Side-chain replacements in a minibinder against ATP synthase subunit delta

The target is ATP synthase subunit delta from Blochmannia, or possibly one domain of it. Its site is a broad, mostly helical surface where hydrophobic patches lie among charged side chains. All structures and binding changes described here are computed predictions, not experimental observations.

Target sequence: MSSMLVVARTYAQAIFDIAVEQKNINKWKSVLDLFSEISLNRLVQSLFFRCLEPKRLSDIFIAICEDYQKKQVDTFSKNIIYIMAENNRLLLLPIVFKEFTYLCSIYVHTVEIEIISAWPLKYNQLKKITDIMAKRLSKTVNPVHKVDKDILAGVIIRIGDTVIDGSIRGRIFRLNHVLQS

Starting minibinder, 69 residues: MSSSSRRRSPATQARFAFLARYYAGKYGIEVSEDDSGRPRISPFPFETLDAYRAEIKRRIRNPKAKLKQ

Predicted structure:
């Protein structure tokens, strides 16, 4: 296992943790994409080789990014550059972006669904529902099964705020919404 | 300017090259496409990956904090 790959993964995981907390994963992805693209340029890489002072290297790299995008790099994004330059790791930015993108795909490719039924479902019934939903959503599905005897029959599937309701109660509820419009 | 369609275009690469020369030049640094080799990467500074990950997060949130040895 390469130590550079392990280090790059650690940076990516740390940034992803913050991106999830801040609810701005797409902003971080765009920023890291730009950092990666710039760091792959031959003359920028020459700078990594020739500029041995980490603070100066960071300032130059940030200035290039800000000039290119015509806006300031925010403080959190600047801190990534400072941290990585201190350890001479700006060459890892493409790997960091690749790992961050992988974390994004796992996060988006996995969805939790609530499967609510009037009676306990057997494993094969849960598996059928899970497989159907995974195919429909084109995602990996993490099921959480709950029993709620207040539904009369059928199954309610909840995905965040979206409800797919095959119960008798759900069919009546959908009709009421149409009549009220 | 569209961001995705221009990232690897010849025009975008030329602009990155120009900016690299311009800003490096402000500090007296002359960059060249003929450079070869790779900078040395410092050893991993922490006993565990979890400790390093936590320190990176702390540094991101607070730019005046230093990485612990």
């Amino acid at each position: 296992m390469s130590s550079m790959l392990v280090v790059a993964r650690t940076y990516a995981q740390a940034i992803f943790d913050i991106a999830v907390e801040q609810k701005n994963i797409n902003k971080w992805k765009s920023v890291l994409d730009l950092f990666s693209e710039i760091s792959l340029n031959r003359l920028v890489q020459s700078l990594f080789f020739r500029c041995l002072e980490p603070k100066r290297l960071s300032d130059i790299f940030i200035a290039i990014c800000e000039d290119y995008q015509k806006k300031q790099v925010d403080t959190f994004s600047k801190n990534i550059i400072y941290i990585m330059a201190e350890n001479n790791r700006l060459l890892l930015l493409p790997i960091v972006f690749k790992e961050f993108t992988y974390l994004c795909s796992i996060y988006v490719h996995t969805v939790e669904i609530e499967i609510i039924s009037a009676w306990p479902l057997k494993y094969n019934q849960l598996k059928k529902i899970t497989d159907i939903m995974a195919k429909r959503l084109s995602k990996t599905v993490n099921p959480v099964h709950k029993v709620d005897k207040d539904i009369l029959a059928g199954v309610i599937i909840r995905i965040g705020d979206t409800v797919i309701d095959g119960s008798i109660r759900g069919r009546i509820f959908r009709l009421n919404h149409v009549l009220q419009s | 300017m569209s961001s995705s369609s221009r990232r690897r275009s010849p025009a975008t690469q030329a602009r990155f090259a120009f900016l690299a020369r311009y800003y490096a030049g402000k500090y007296g640094i002359e960059v060249s496409e003929d450079d070869s080799g790779r900078p040395r990467i410092s050893p991993f500074p922490f006993e565990t990956l979890d400790a390093y990950r936590a320190e990176i997060k702390r540094r991101i949130r607070n730019p005046k904090a230093k990485l612990k040895q």

The binder's second helix lies against target L43, I64 and Y68, its third helix covers target T10, A14 and I18, and the long loop between them crosses target S46 and F49. Each mutant is made from and compared with the reference, the best design up to that point.

1. Y27K, E30R and E33Q together send computed binding sharply down. In the reference, binder Y27 in helix 2 rests on target R56 and I60, while in the loop the E30 backbone hydrogen-bonds to target R50 and E33 meets target L43. The mutant cannot be placed reliably. Added positive charge near target arginines may be responsible, but no single replacement can be blamed.

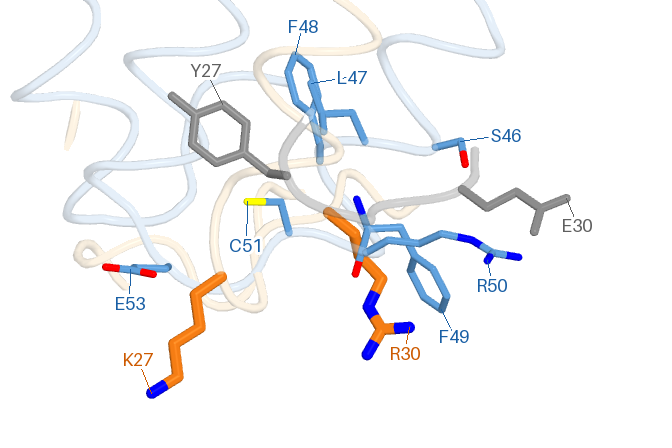
Y27K and E30R, overlaid on the reference pose near target S46, L47 and R50, with old side chains gray, new ones orange and target residues blue. Only one of the repeated predictions is pictured each time, with dashes for its possible hydrogen bonds; the text goes by what most predictions agree on, which may be fewer bonds.

2. With R6E, I41P and P63Y, the modelled interaction gets stronger. Binder position 6 in helix 1 has no lasting contact before or after. Loop position 41 trades packing against target M4 and R89 for a backbone hydrogen bond to target N88. In helix 4, P63 only grazes the target, whereas tyrosine lies against target N79, Y82, I83 and E86 and hydrogen-bonds to E86. The larger buried surface and a stiffer loop may both help. All three replacements enter the reference.

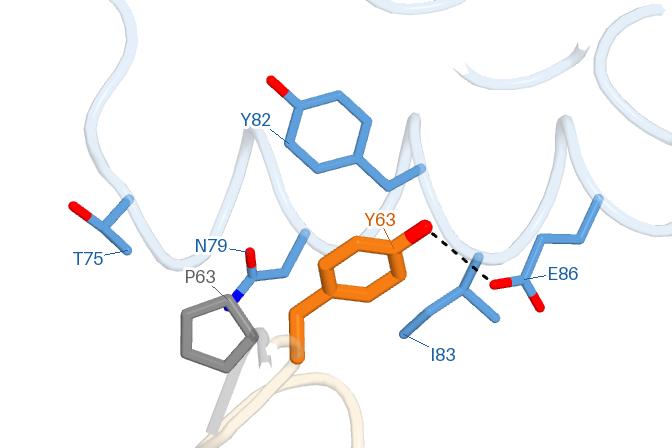
P63Y beside target N79, Y82, I83 and E86.

3. R61M leaves computed binding about the same. This helix 3 position gives up a salt bridge to target E21 for hydrophobic contact with target I18 and F76, while binder K57 moves its salt bridge from target D17 to E21. Gains and losses seem to cancel, and the reference keeps arginine.

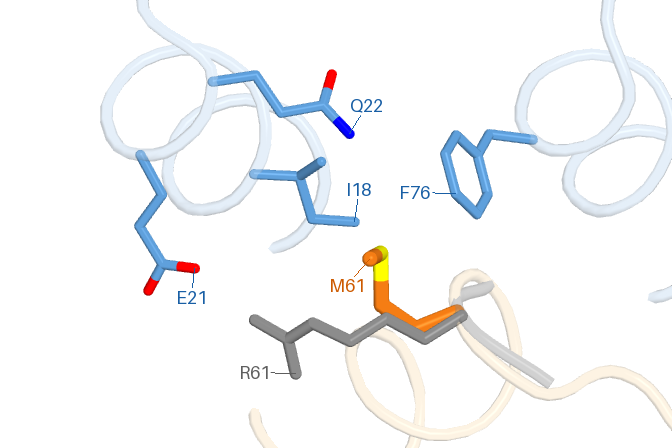
R61M near target I18, E21 and F76.

4. S36A makes computed binding go up. Serine and alanine both rest against target R42 from this loop position, but in the mutant binder E33 gains a salt bridge and a backbone hydrogen bond to that arginine. Removing the hydroxyl may let the loop settle more favorably around it. Alanine is carried forward.

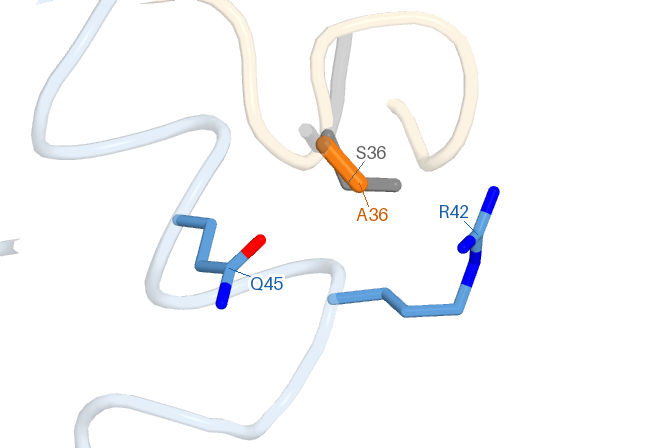
S36A with target R42 and Q45.

5. After R15W, the modelled interaction is essentially unchanged. The helix 2 arginine forms a salt bridge and a hydrogen bond with target D67 and touches target Y68, but sits near the like charge of target K70. Tryptophan retains only the Y68 contact, so relief of repulsion may offset the lost bonds. The reference stands.

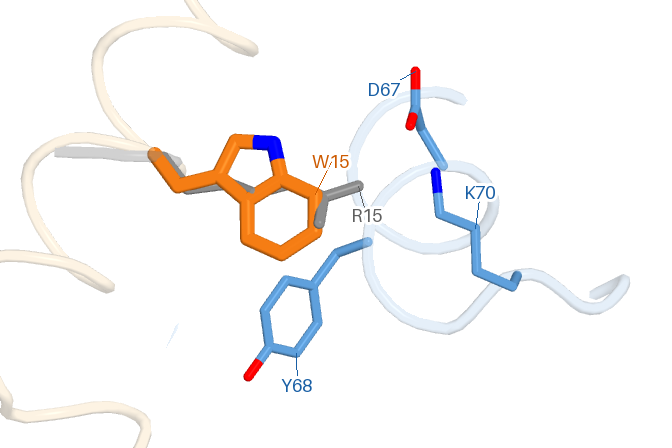
R15W beside target D67, Y68 and K70.

6. R59K has little effect on computed binding. Lysine preserves this helix 3 position's contact with target I83 but loses the salt bridge to target E86, which therefore seems to contribute little. The replacement is not kept.

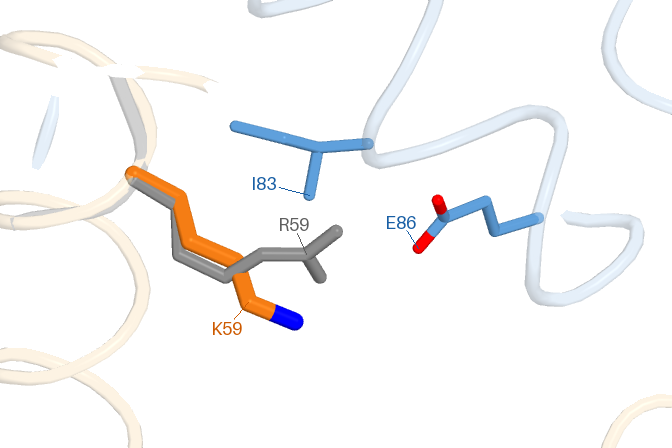
R59K with target I83 and E86.

7. With E30T, computed binding holds steady. The loop glutamate only brushes target R50 in the reference, and threonine hydrogen-bonds to it through the backbone. Such a bond needs no particular side chain and brings no evident gain here, so glutamate stays.

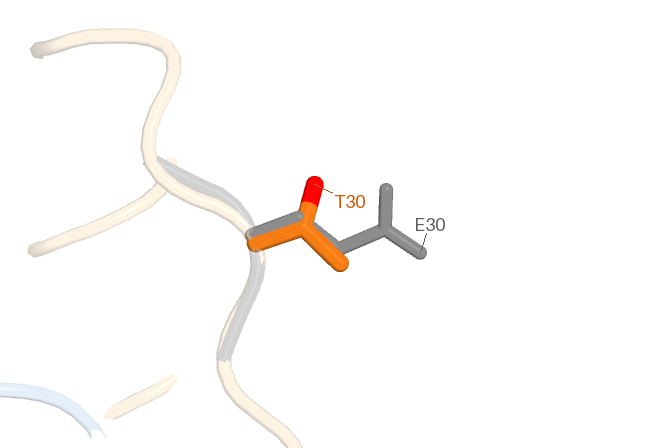
E30T, with no target residue near enough to be drawn.

8. L19E, A24S and R61Q make the modelled interaction far weaker, and no dependable pose emerges. In the reference's helix 2, L19 nestles against target I64, D67 and Y68, and A24 skims target L47 and I60; binder R61 pairs with target E21. Since methionine is tolerated at position 61, suspicion falls mainly on L19E, which would put a carboxylate on a hydrophobic patch beside an aspartate. The combined mutant cannot prove this.

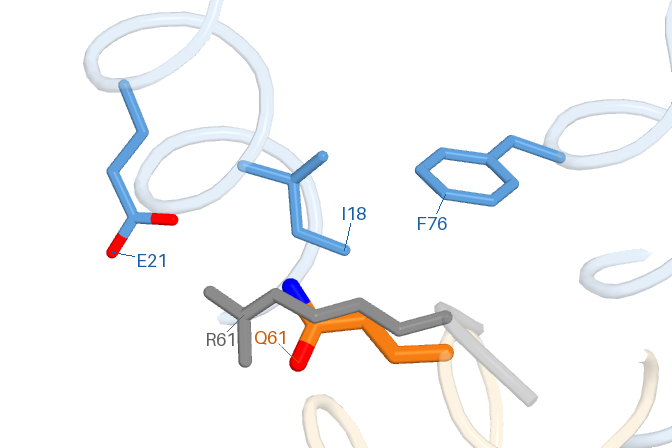
R61Q near target I18, E21 and F76.

9. R15K, Y23N and S32W drive computed binding steeply down, again without a reliable pose. In the reference, binder R15 and Y23 both bond to target D67, the Y23 ring covers target A63 and I64, and the backbone of loop residue S32 bonds to target S46. Position 15 tolerates tryptophan, so losing the ring from helix 2 or crowding the loop seems a likelier cause than the lysine.

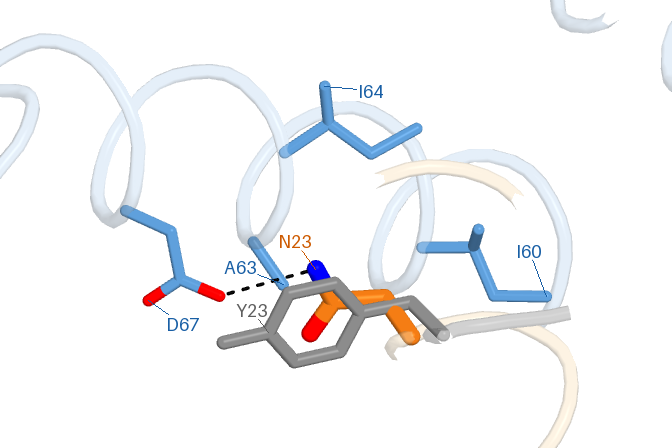
Y23N beside target I60, A63, I64 and D67.

10. R21M neither strengthens nor weakens the modelled interaction appreciably. Both side chains reach from helix 2 to target L43, suggesting that arginine's hydrocarbon stem serves as well as methionine. The reference is retained.

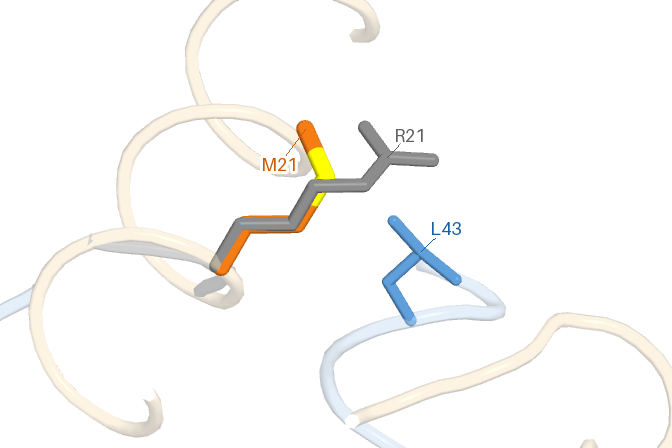
R21M with target L43.

11. V31K alone makes the modelled interaction much weaker. The loop valine fits against target L43, S46 and L47, whereas lysine leaves this patch and scarcely reaches target R50. Binder S32 and E33 also lose their backbone hydrogen bonds to target S46 and R42. A long, charged side chain apparently cannot settle between the leucines and unseats its neighbors, a cost that new contacts elsewhere do not repay.

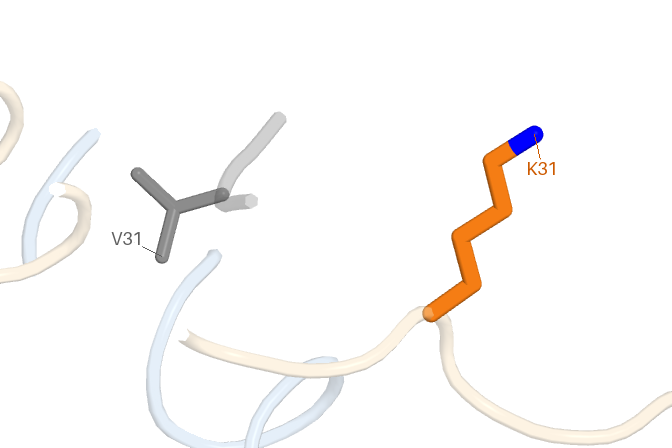
V31K, with the reference binder overlaid on the mutant pose and no target residue close enough to show.

12. With S4R, G37A and R38A, computed binding goes down. Position 4 in helix 1 exchanges a hydrogen bond to target D33 for a glancing contact with target E37. In the loop, position 37 loses its backbone bond to target Q45 and instead leans on target Q45 and L91, while position 38 leaves target F49. The hold of binder E33 and A36 on target R42 also loosens. This mutant does not separate the three effects.

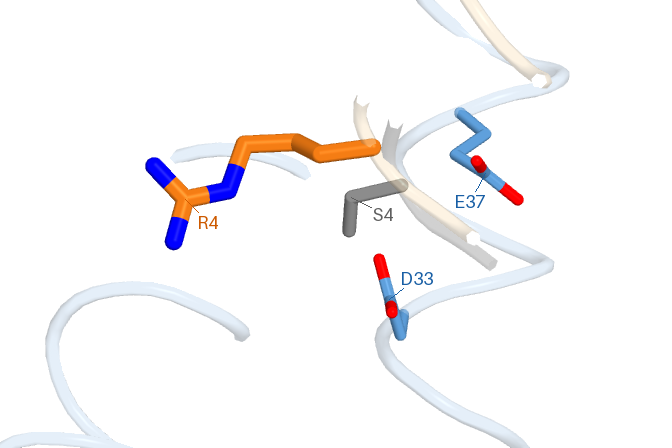
S4R near target D33 and E37.

13. I29M leaves the modelled interaction much as it is. Both loop residues touch target C51. Methionine also reaches target R50, to which binder E30 gains a backbone hydrogen bond. The contacts do not explain why no benefit follows, and isoleucine stays.

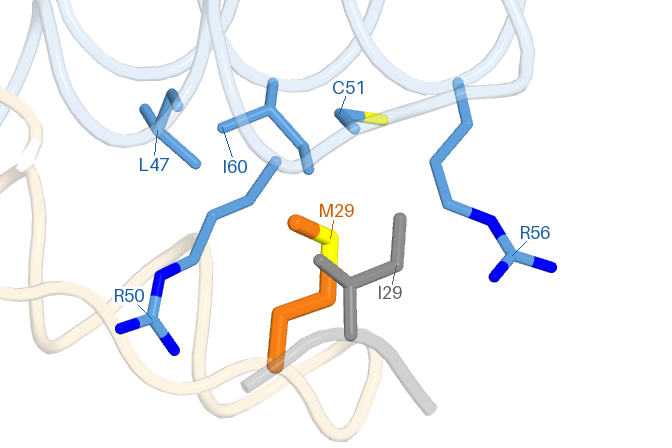
I29M among target L47, R50, C51, R56 and I60.

14. Y63F hardly moves computed binding. Phenylalanine remains against target N79, Y82 and E86 but gives up contact with target I83 and the hydrogen bond to E86. Whatever this helix 4 position contributes probably comes from the ring more than the hydroxyl. The reference keeps tyrosine.

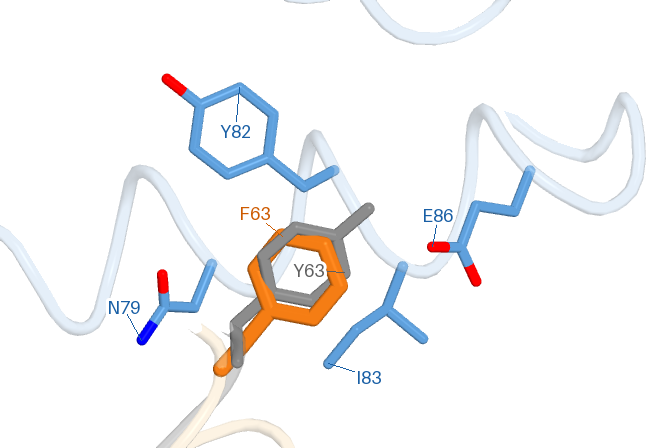
Y63F beside target N79, Y82, I83 and E86.

15. With R40S, the modelled interaction gets weaker. The loop arginine stretches along target F49, L52 and N88 and hydrogen-bonds to the F49 backbone. Serine offers only a hydrogen bond to N88, and binder E33 loses its salt bridge to target R42. A short polar side chain seems unable to match arginine's reach and packing surface.

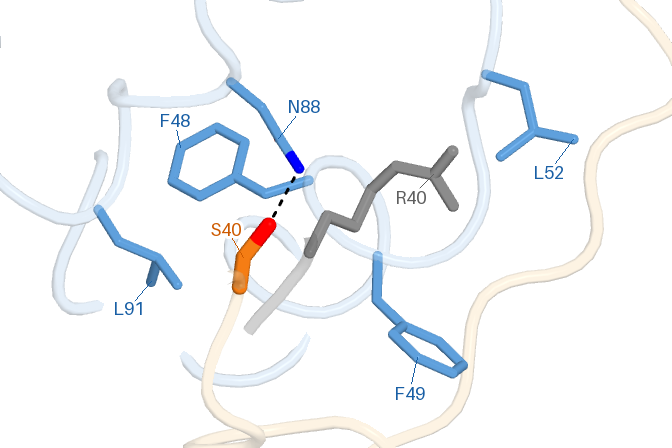
R40S near target F49, L52 and N88.

16. R38A on its own brings computed binding down. Arginine lies against target F49, whereas alanine merely grazes target F49 and L91. As in mutant 12, binder E33 and A36 lose their packing against target R42, and the E33 salt bridge breaks. This replacement may thus account for that earlier decline, and R38 appears to brace the wider loop.

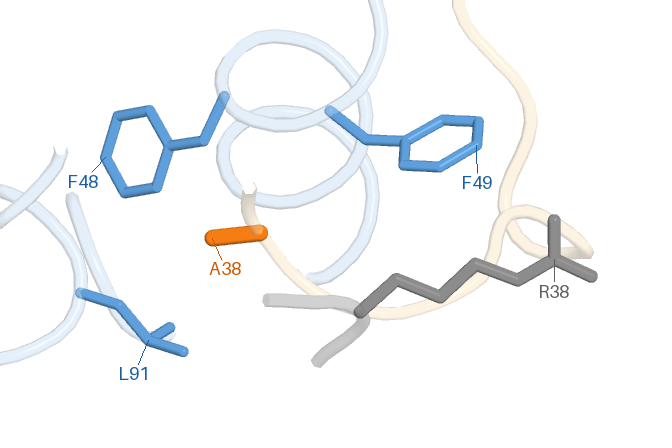
R38A near target F48, F49 and L91, with the reference binder overlaid on the mutant pose.

17. K57M keeps computed binding roughly level. Methionine preserves the helix 3 packing against target A14, D17 and I18 without the salt bridge to D17; elsewhere, binder R15 loses its hydrogen bond to the backbone of target D67. The lysine's charge appears dispensable, but the replacement is not adopted.

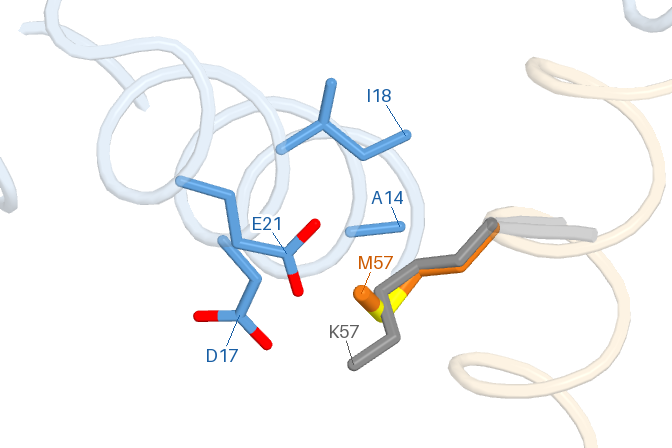
K57M with target A14, D17, I18 and E21.

The best design is mutant 4, which carries R6E, S36A, I41P and P63Y. Its interface is modelled with confidence, and its predicted binding is far stronger than that of the starting design.

Final sequence: MSSSSERRSPATQARFAFLARYYAGKYGIEVSEDDAGRPRPSPFPFETLDAYRAEIKRRIRNYKAKLKQ

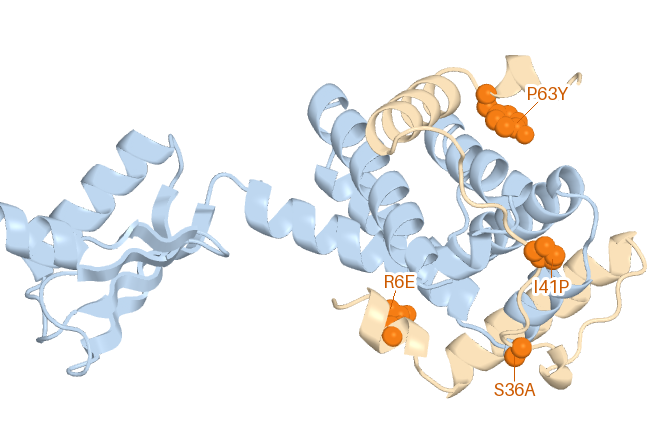
The final complex, with the target pale blue, the binder pale orange and side chains that differ from the start as orange spheres.

The predictions favor a binder with a well-seated loop between its two main contact helices. Single replacements give the clearest guidance: a compact hydrophobic residue at binder position 31 for target L43 and L47, alanine over serine at 36 beside target R42, and long arginines at 38 and 40 along target F49. Combined replacements suggest, less firmly, keeping binder L19 and Y23 over target I64, with proline at 41 and an aromatic ring at 63 near target Y82.

Salt bridges from binder positions 15, 57, 59 and 61 can each be given up at little predicted cost when the new side chain still lies against the target. The predictions argue against lysine at binder position 31 and against cutting 38 or 40 down to a small residue. More tentatively, they disfavor an acid at 19, a small polar residue at 23, and added positive charge facing target R50 and R56.